Biochemist: How does a nanobody grip helices where acidic and basic side chains crowd around a few hydrophobic ones? That is the problem posed by this rubrerythrin diiron-binding domain-containing protein from Nitrospinota.

The target is: MRKEKLEMLKGNMSPPRASFQCVDAMEISLCIEKEGLFFYESAGKKVQNPKVREMFSRLAGEEREHIQILKEKSQFLQPVIVNRSRPKERLERFMVEELEGKIFPSLNDSAMKNIKSDKQALELGIDSEKRSIAMLQELLEKEKKLDVKAIFSHLMVEEKKHLALLEDLKKQL

The starting nanobody is: QVQLVESGGGLVQVGGSLRLSCVVSGSVSIFYIMGWYRQAPGKRREMVADITSTGSARYAGSVKGRFTISRDNAKKTSYLQMNNVKPEDTGVYYCRLGFVSGYWGQGTQVTVSS

The two are predicted to dock like this:
């Protein structure tokens, strides 16, 4: 109890037991998908093996498709104008503190700049997919709303498919 | 109930080494990411390193090449090996488990002396 209060006073705590709305889950999912798209497109330019390049191009294409689907669904969930002092602030803090740049390496990340081989690029993709799955597993364990769980569960299925494809390709090299 | 207990902090000379440990007790998923964060006086808490349950590690740029994170899933323990420490590494080091719920340890002081 006292320790949790002290941690909150330090200003780095994520809100405990925060439940996301369906719109929030779509924004979180979009962030993950956009980071993945950017990674596979950028890393794809650095890889030499045609099979690896083709796989990264395929995964980038799938991320692009998922982004379009999420955007279309989000249009039907656009909320009526309401006071947003708490829900929007909570989502923004979570995204900055826990999500952005935490799953896939960004352009400015030295890991992205220092890709020297196809194996390194594959390992970065595999590591990023594992991080995405770990986050989604935690979100699913904490969320109670069925529509939110459905969104995260669907994304987790797709990320597990990507992981399997990358791991299988790595074995062939 | 989940508890995280750090150990291994203390005084270390510039260029020296220190090994931090964090033992997790209680009923919690081994799939959660384990991490180390630090807070220097007057600064915000920052990520130092984290590691997935399968051993995929990531580091802050300021410690890359000098620090190594590892974990033992059977012991529910994470380790931070700090090598070639610098004065800017001084601060309180916190163990973290998970993303959303964010379980934190109480912190262990690391002081780098010249």
């Amino acid at each position: 109890m006292r320790k949790e209060k002290l941690e909150m006073l330090k200003g780095n705590m994520s809100p405990p037991r925060a439940s996301f709305q369906c719109v929030d889950a779509m924004e979180i999912s979009l962030c993950i998908e956009k980071e993945g798209l950017f990674f596979y497109e950028s890393a794809g330019k650095k890889v030499q093996n045609p099979k690896v390049r083709e796989m990264f191009s395929r995964l980038a294409g799938e991320e692009r498709e998922h982004i379009q689907i999420l955007k279309e669904k989000s249009q039907f969930l656009q909320p009526v104008i309401v006071n947003r002092s708490r829900p929007k602030e909570r989502l923004e803090r979570f995204m900055v503190e826990e999500l952005e740049g935490k799953i896939f390496p960004s352009l400015n990340d030295s890991a992205m700049k220092n890709i020297k081989s196809d194996k390194q690029a594959l390992e970065l993709g595999i590591d990023s997919e594992k991080r995405s799955i770990a986050m989604l597993q935690e979100l699913l364990e904490k969320e109670k709303k069925l529509d939110v769980k459905a969104i995260f569960s669907h994304l987790m299925v797709e990320e597990k498919k990507h992981l399997a494809l990358l791991e299988d390709l790595k074995k062939q090299l | 109930q989940v508890q995280l207990v750090e150990s291994g902090g203390g005084l270390v000379q510039v260029g020296g080494s220190l090994r931090l440990s964090c033992v997790v007790s209680g009923s919690v998923s081994i799939f959660y990411i384990m991490g180390w964060y630090r807070q220097a006086p007057g600064k915000r808490r920052e990520m130092v390193a984290d590691i997935t349950s399968t051993g995929s590690a990531r580091y802050a740029g300021s410690v890359k090449g000098r620090f190594t994170i590892s974990r033992d899933n059977a012991k529910k323990t994470s380790y931070l090996q700090m090598n070639n420490v610098k004065p800017e590494d001084t601060g309180v080091y916190y163990c973290r488990l998970g993303f959303v719920s964010g379980y934190w340890g109480q912190g262990t002081q690391v002081t780098v002396s010249s």

Structural biologist: Every structure and binding effect we discuss is computed, not measured. Numbering is sequential along each chain, without an antibody scheme. Replaced residues are the binder's, and the partners they touch are the target's.

Biochemist: In CDR1, Y32 rests on target E138 and hydrogen-bonds to E141. In CDR3, F99 lies against M135, its backbone bonding to E138. What does Y32S+F99S do?

Structural biologist: It scores far below the start, with no reliable pose. Removing both rings probably costs too much packing.

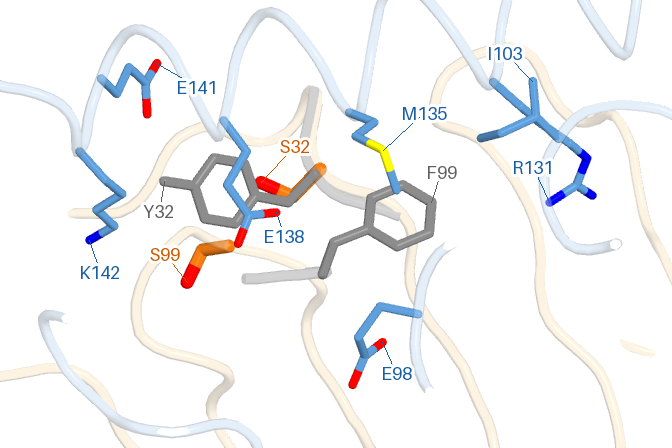
Y32S+F99S overlaid on the starting pose, with old side chains gray, new ones orange, and target residues including M135, E138 and E141 blue. These views use one predicted model apiece and draw its polar contacts as dashes; the text goes by what most predictions agree on, which may be fewer bonds.

Biochemist: And F99I alone, at that M135 contact?

Structural biologist: It is predicted to boost binding and becomes the running best. I99 keeps the backbone bond but loses the M135 packing, while the pose shifts and binder F31 meets Q137. The benefit may come from that repositioning.

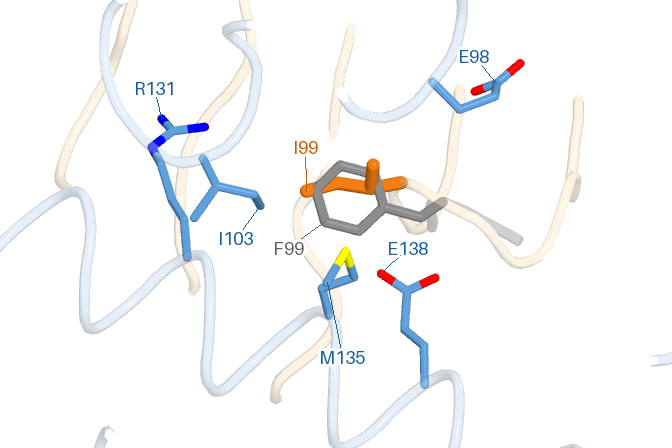
F99I near target M135 and E138.

Biochemist: In CDR2, D50 forms a salt bridge with target R131. R58 also lies against R131, pairs with D127, and hydrogen-bonds to S128 and the backbone of G101, K102 and I103. What about D50R+R58F?

Structural biologist: This candidate is expected to be a far stronger binder, and both replacements carry forward. In a shifted pose, R50 bonds to E98's carboxylate and backbone and touches K102, while F58 covers G101, K102 and R131. Binder F31 and I33 gain contacts too. Relieving repulsion beside target R131 plausibly helps, but neither replacement can be credited alone.

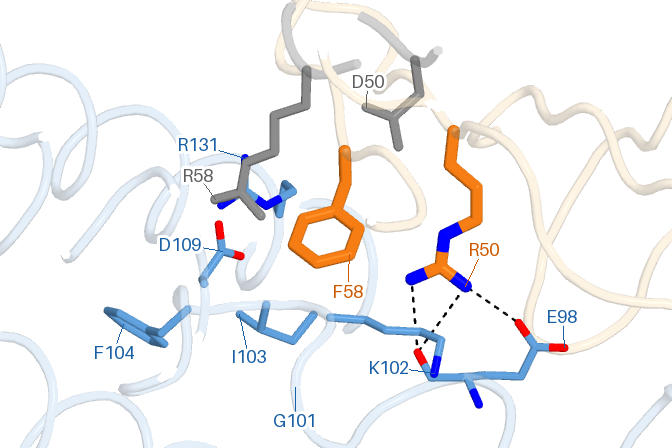
D50R+R58F among target E98, G101, K102 and R131.

Biochemist: Y32 leans on target E138 and E141, while CDR3's G102 grazes S14. How does Y32A+G102A fare?

Structural biologist: It scores below the running best. A32 hardly reaches E138, A102 has no steady partner, and binder F31 leaves both glutamates. I suspect the missing tyrosine, though it isn't isolated here.

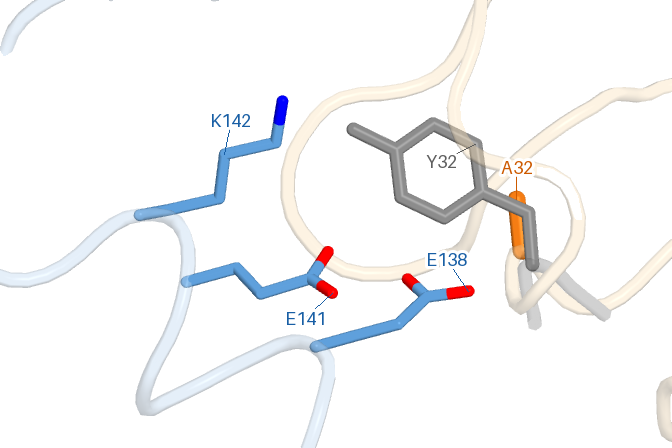
Y32A beside target E138 and E141.

Biochemist: Neighboring F31 spans target Q137, E138 and E141. What if both rings change, in F31Y+Y32I?

Structural biologist: That is predicted to diminish binding sharply. Y31 only brushes Q137, and I32 only brushes E138. Isoleucine cannot supply tyrosine's hydrogen bond to E141, which may contribute.

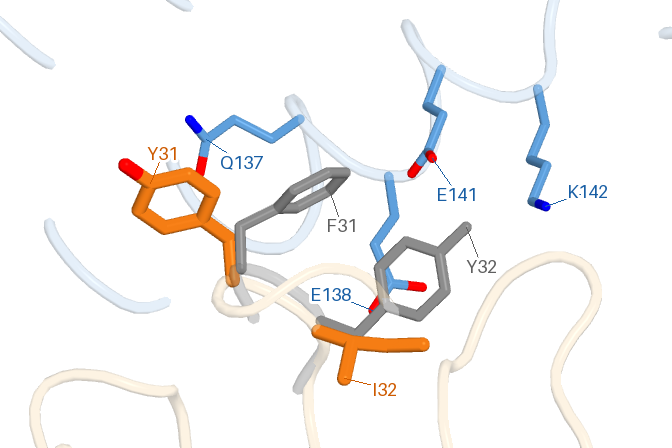
F31Y+Y32I facing target Q137, E138 and E141.

Biochemist: CDR2's T52 sits against target R131 and A134. What happens with T52A?

Structural biologist: A weaker binder is expected. A52 loses R131 and scarcely meets A134, and binder F31 and S101 lose contacts too. Threonine's extra bulk seems to help seat the nanobody.

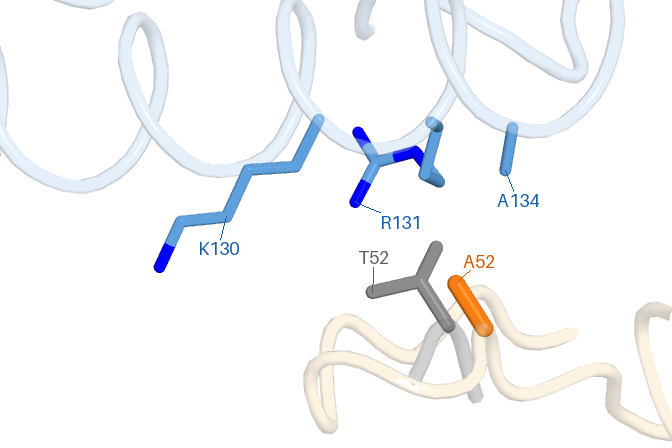
T52A near target R131 and A134.

Biochemist: R50 pairs with target E98, and F58 covers G101, K102 and R131. What about R50K+F58Y?

Structural biologist: It scores far below the running best and cannot be placed confidently. Lysine may not reproduce arginine's hydrogen bonds, or the added hydroxyl may fit poorly.

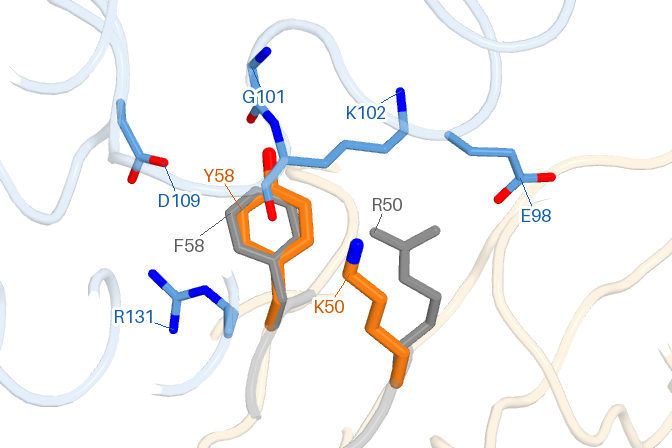
R50K+F58Y on the earlier pose, near target E98, K102 and R131.

Biochemist: And F58V+G102D, changing that same ring and the glycine near target S14?

Structural biologist: The pair is predicted to diminish binding greatly. No dependable pose emerges, but valine may be too short to cover the ring's patch.

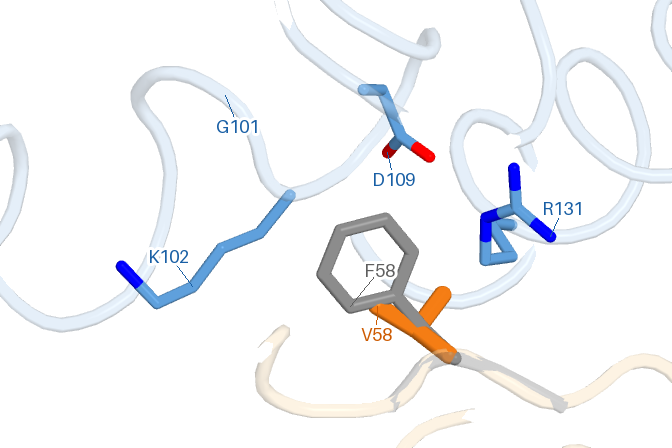
F58V on the earlier pose, by target G101, K102 and R131.

Biochemist: T52 contacts target R131 and A134, and nearby T54 skims K130. What does T52E+T54E give?

Structural biologist: It is expected to be a much weaker binder, with no settled placement. Despite the basic neighbors, two carboxylates may be costly to fit and strip of water.

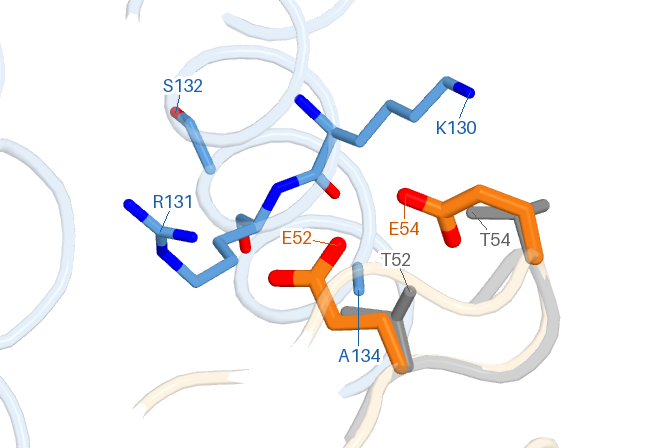
T52E+T54E on the earlier pose, by target K130, R131 and A134.

Biochemist: CDR3's V100 nestles against target F94, E138 and L139, with a backbone bond to E138. How about V100E?

Structural biologist: That scores far below the running best, and its pose is uncertain. It likely forces a charge into a hydrophobic patch beside another glutamate.

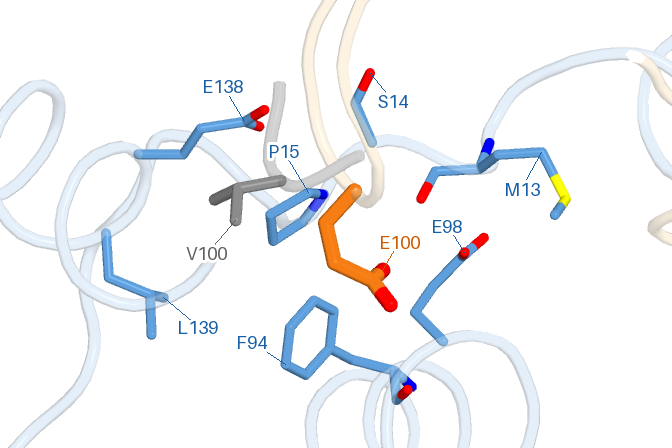
V100E on the earlier pose, by target F94, E138 and L139.

Biochemist: In the same loop, R96 pairs with target E98, and I99 now touches M135. What of R96V+I99S?

Structural biologist: A far weaker binder is expected, without a convincing pose. Giving up a salt bridge and hydrophobic packing together could explain it.

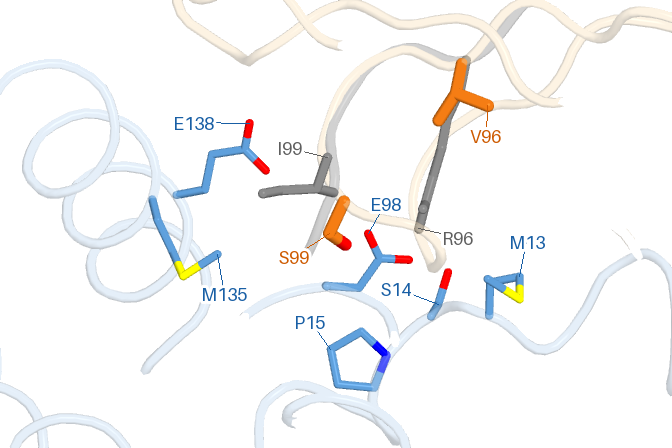
R96V+I99S on the earlier pose, by target E98 and M135.

Biochemist: Further along, S101 touches target K142. Does S101G matter?

Structural biologist: It scores about level with the running best and isn't kept. The glycine has no steady partner, suggesting that the serine's contact contributes little.

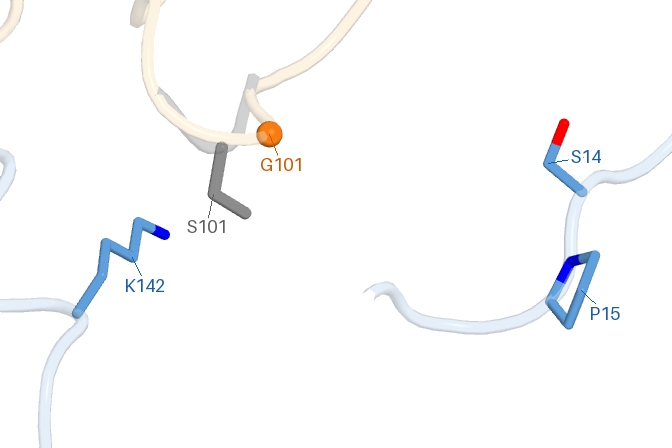
S101G near target S14 and K142.

Biochemist: Back to F58, on target G101, K102 and R131, and binder G102, near S14. What does F58S+G102R do?

Structural biologist: It is predicted to diminish binding severely, leaving no trustworthy pose. Serine may sacrifice the ring's packing, or arginine may crowd the target around S14.

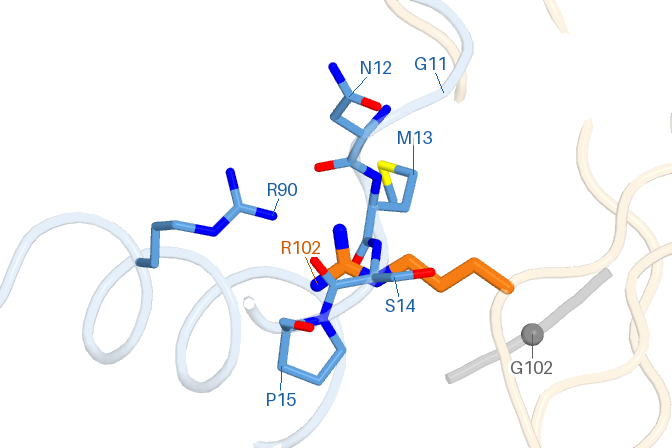
G102R on the earlier pose, by target M13, S14 and P15.

Biochemist: F31 spans target Q137, E138 and E141, while V100 meets F94, E138 and L139. And F31Y+V100L?

Structural biologist: This candidate scores far below the running best. Y31 retains only Q137. L100 keeps F94 and L139 and adds F20 and K142, but loses the backbone bond to E138. The looser hold on E138 may outweigh the added packing.

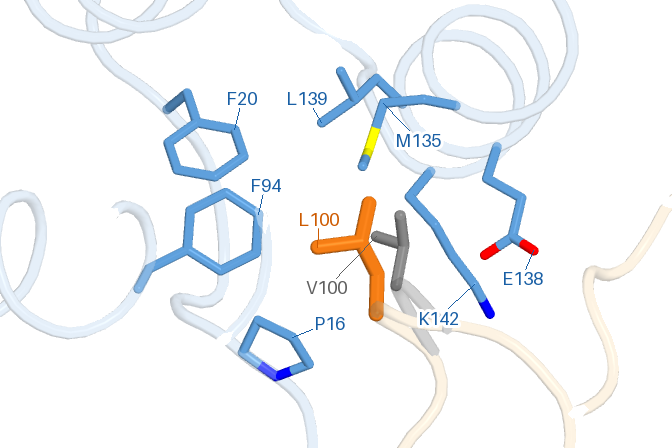
V100L among target F20, F94, L139 and K142.

Biochemist: What about S101A, at the contact with target K142?

Structural biologist: Predicted binding is essentially unchanged, so serine stays. A101 just brushes S14 and R17, again suggesting little reliance on this side chain.

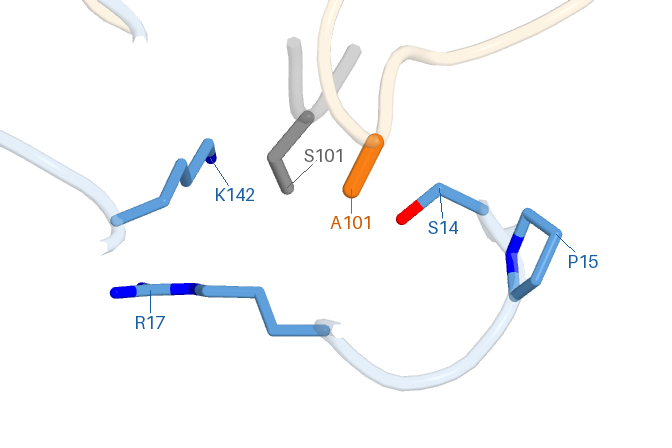
S101A near target S14, R17 and K142.

Biochemist: CDR3's G98 lightly touches target E138. How does G98R fare?

Structural biologist: It is expected to be a much weaker binder, and no clear pose forms. Although the charges are complementary, there may be no room for arginine, or the loop may need glycine's flexibility.

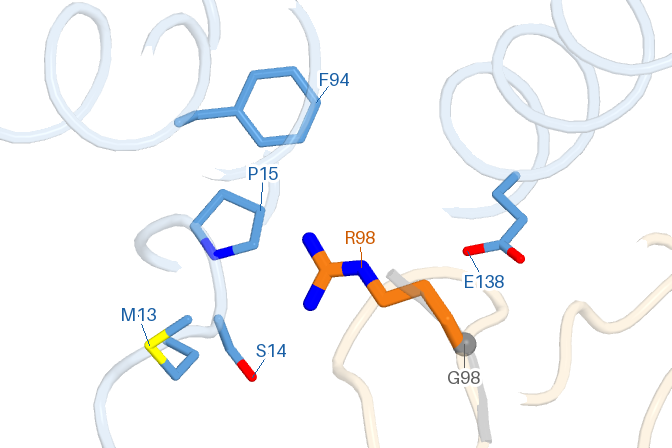
G98R on the earlier pose, by target F94 and E138.

Biochemist: And F31I+R96P, changing the ring on target Q137, E138 and E141 along with a salt bridge to E98?

Structural biologist: It scores far below the running best, with no reliable placement. Proline cannot make that salt bridge and might distort CDR3, though the two effects aren't separated.

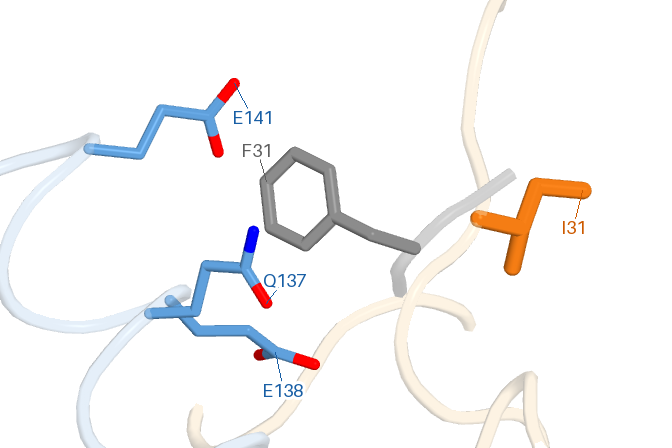
F31I on the earlier pose, by target Q137, E138 and E141.

Biochemist: What does F31P do at those same three ring contacts?

Structural biologist: It is predicted to boost binding and is kept. P31 touches only Q137, but binder S29 now hydrogen-bonds to E141, and binder I30 settles against E138 and E141. Proline probably reshapes CDR1 so that its neighbors take over.

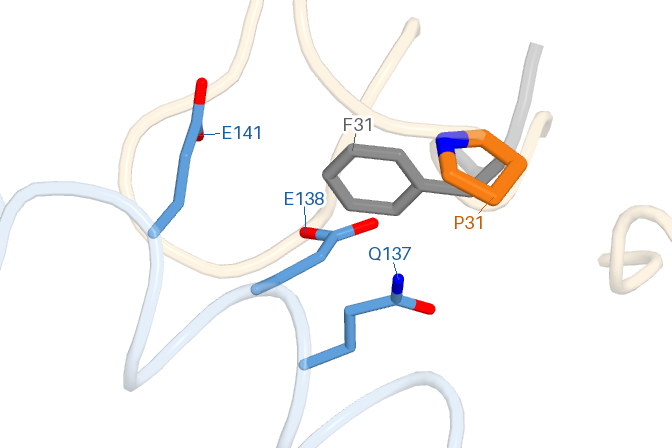
F31P beside target Q137, E138 and E141.

Biochemist: Which design is best overall?

Structural biologist: The one carrying F31P+D50R+R58F+F99I, which scores far above the start and has a confidently predicted interface.

Its sequence is: QVQLVESGGGLVQVGGSLRLSCVVSGSVSIPYIMGWYRQAPGKRREMVARITSTGSAFYAGSVKGRFTISRDNAKKTSYLQMNNVKPEDTGVYYCRLGIVSGYWGQGTQVTVSS

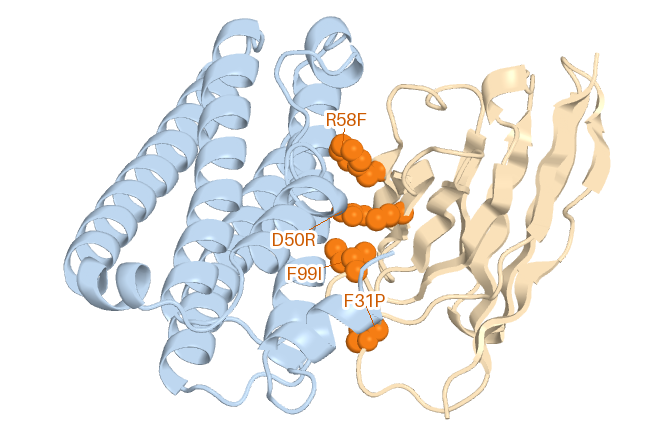
The final complex, with the target pale blue, the binder pale orange and the replaced side chains as orange spheres.

Biochemist: So what does this target want from a binder?

Structural biologist: The predictions favor surrounding target E138 and E141 with packing and hydrogen bonds, using proline at binder position 31, tyrosine at 32 and the CDR3 backbone. They favor branched hydrophobic side chains, binder I99 and V100, against target M135, F94 and L139. Arginines at binder 50 and 96 suit target E98, while phenylalanine at 58 and threonine at 52 suit the surface around target R131. Several of these preferences rest on paired replacements.

Binder position 101 tolerates serine, alanine or glycine. The predictions argue against trimming binder Y32, T52 or F58, giving up R96, placing arginine at 98, or putting glutamate at 100 or at 52 and 54 together.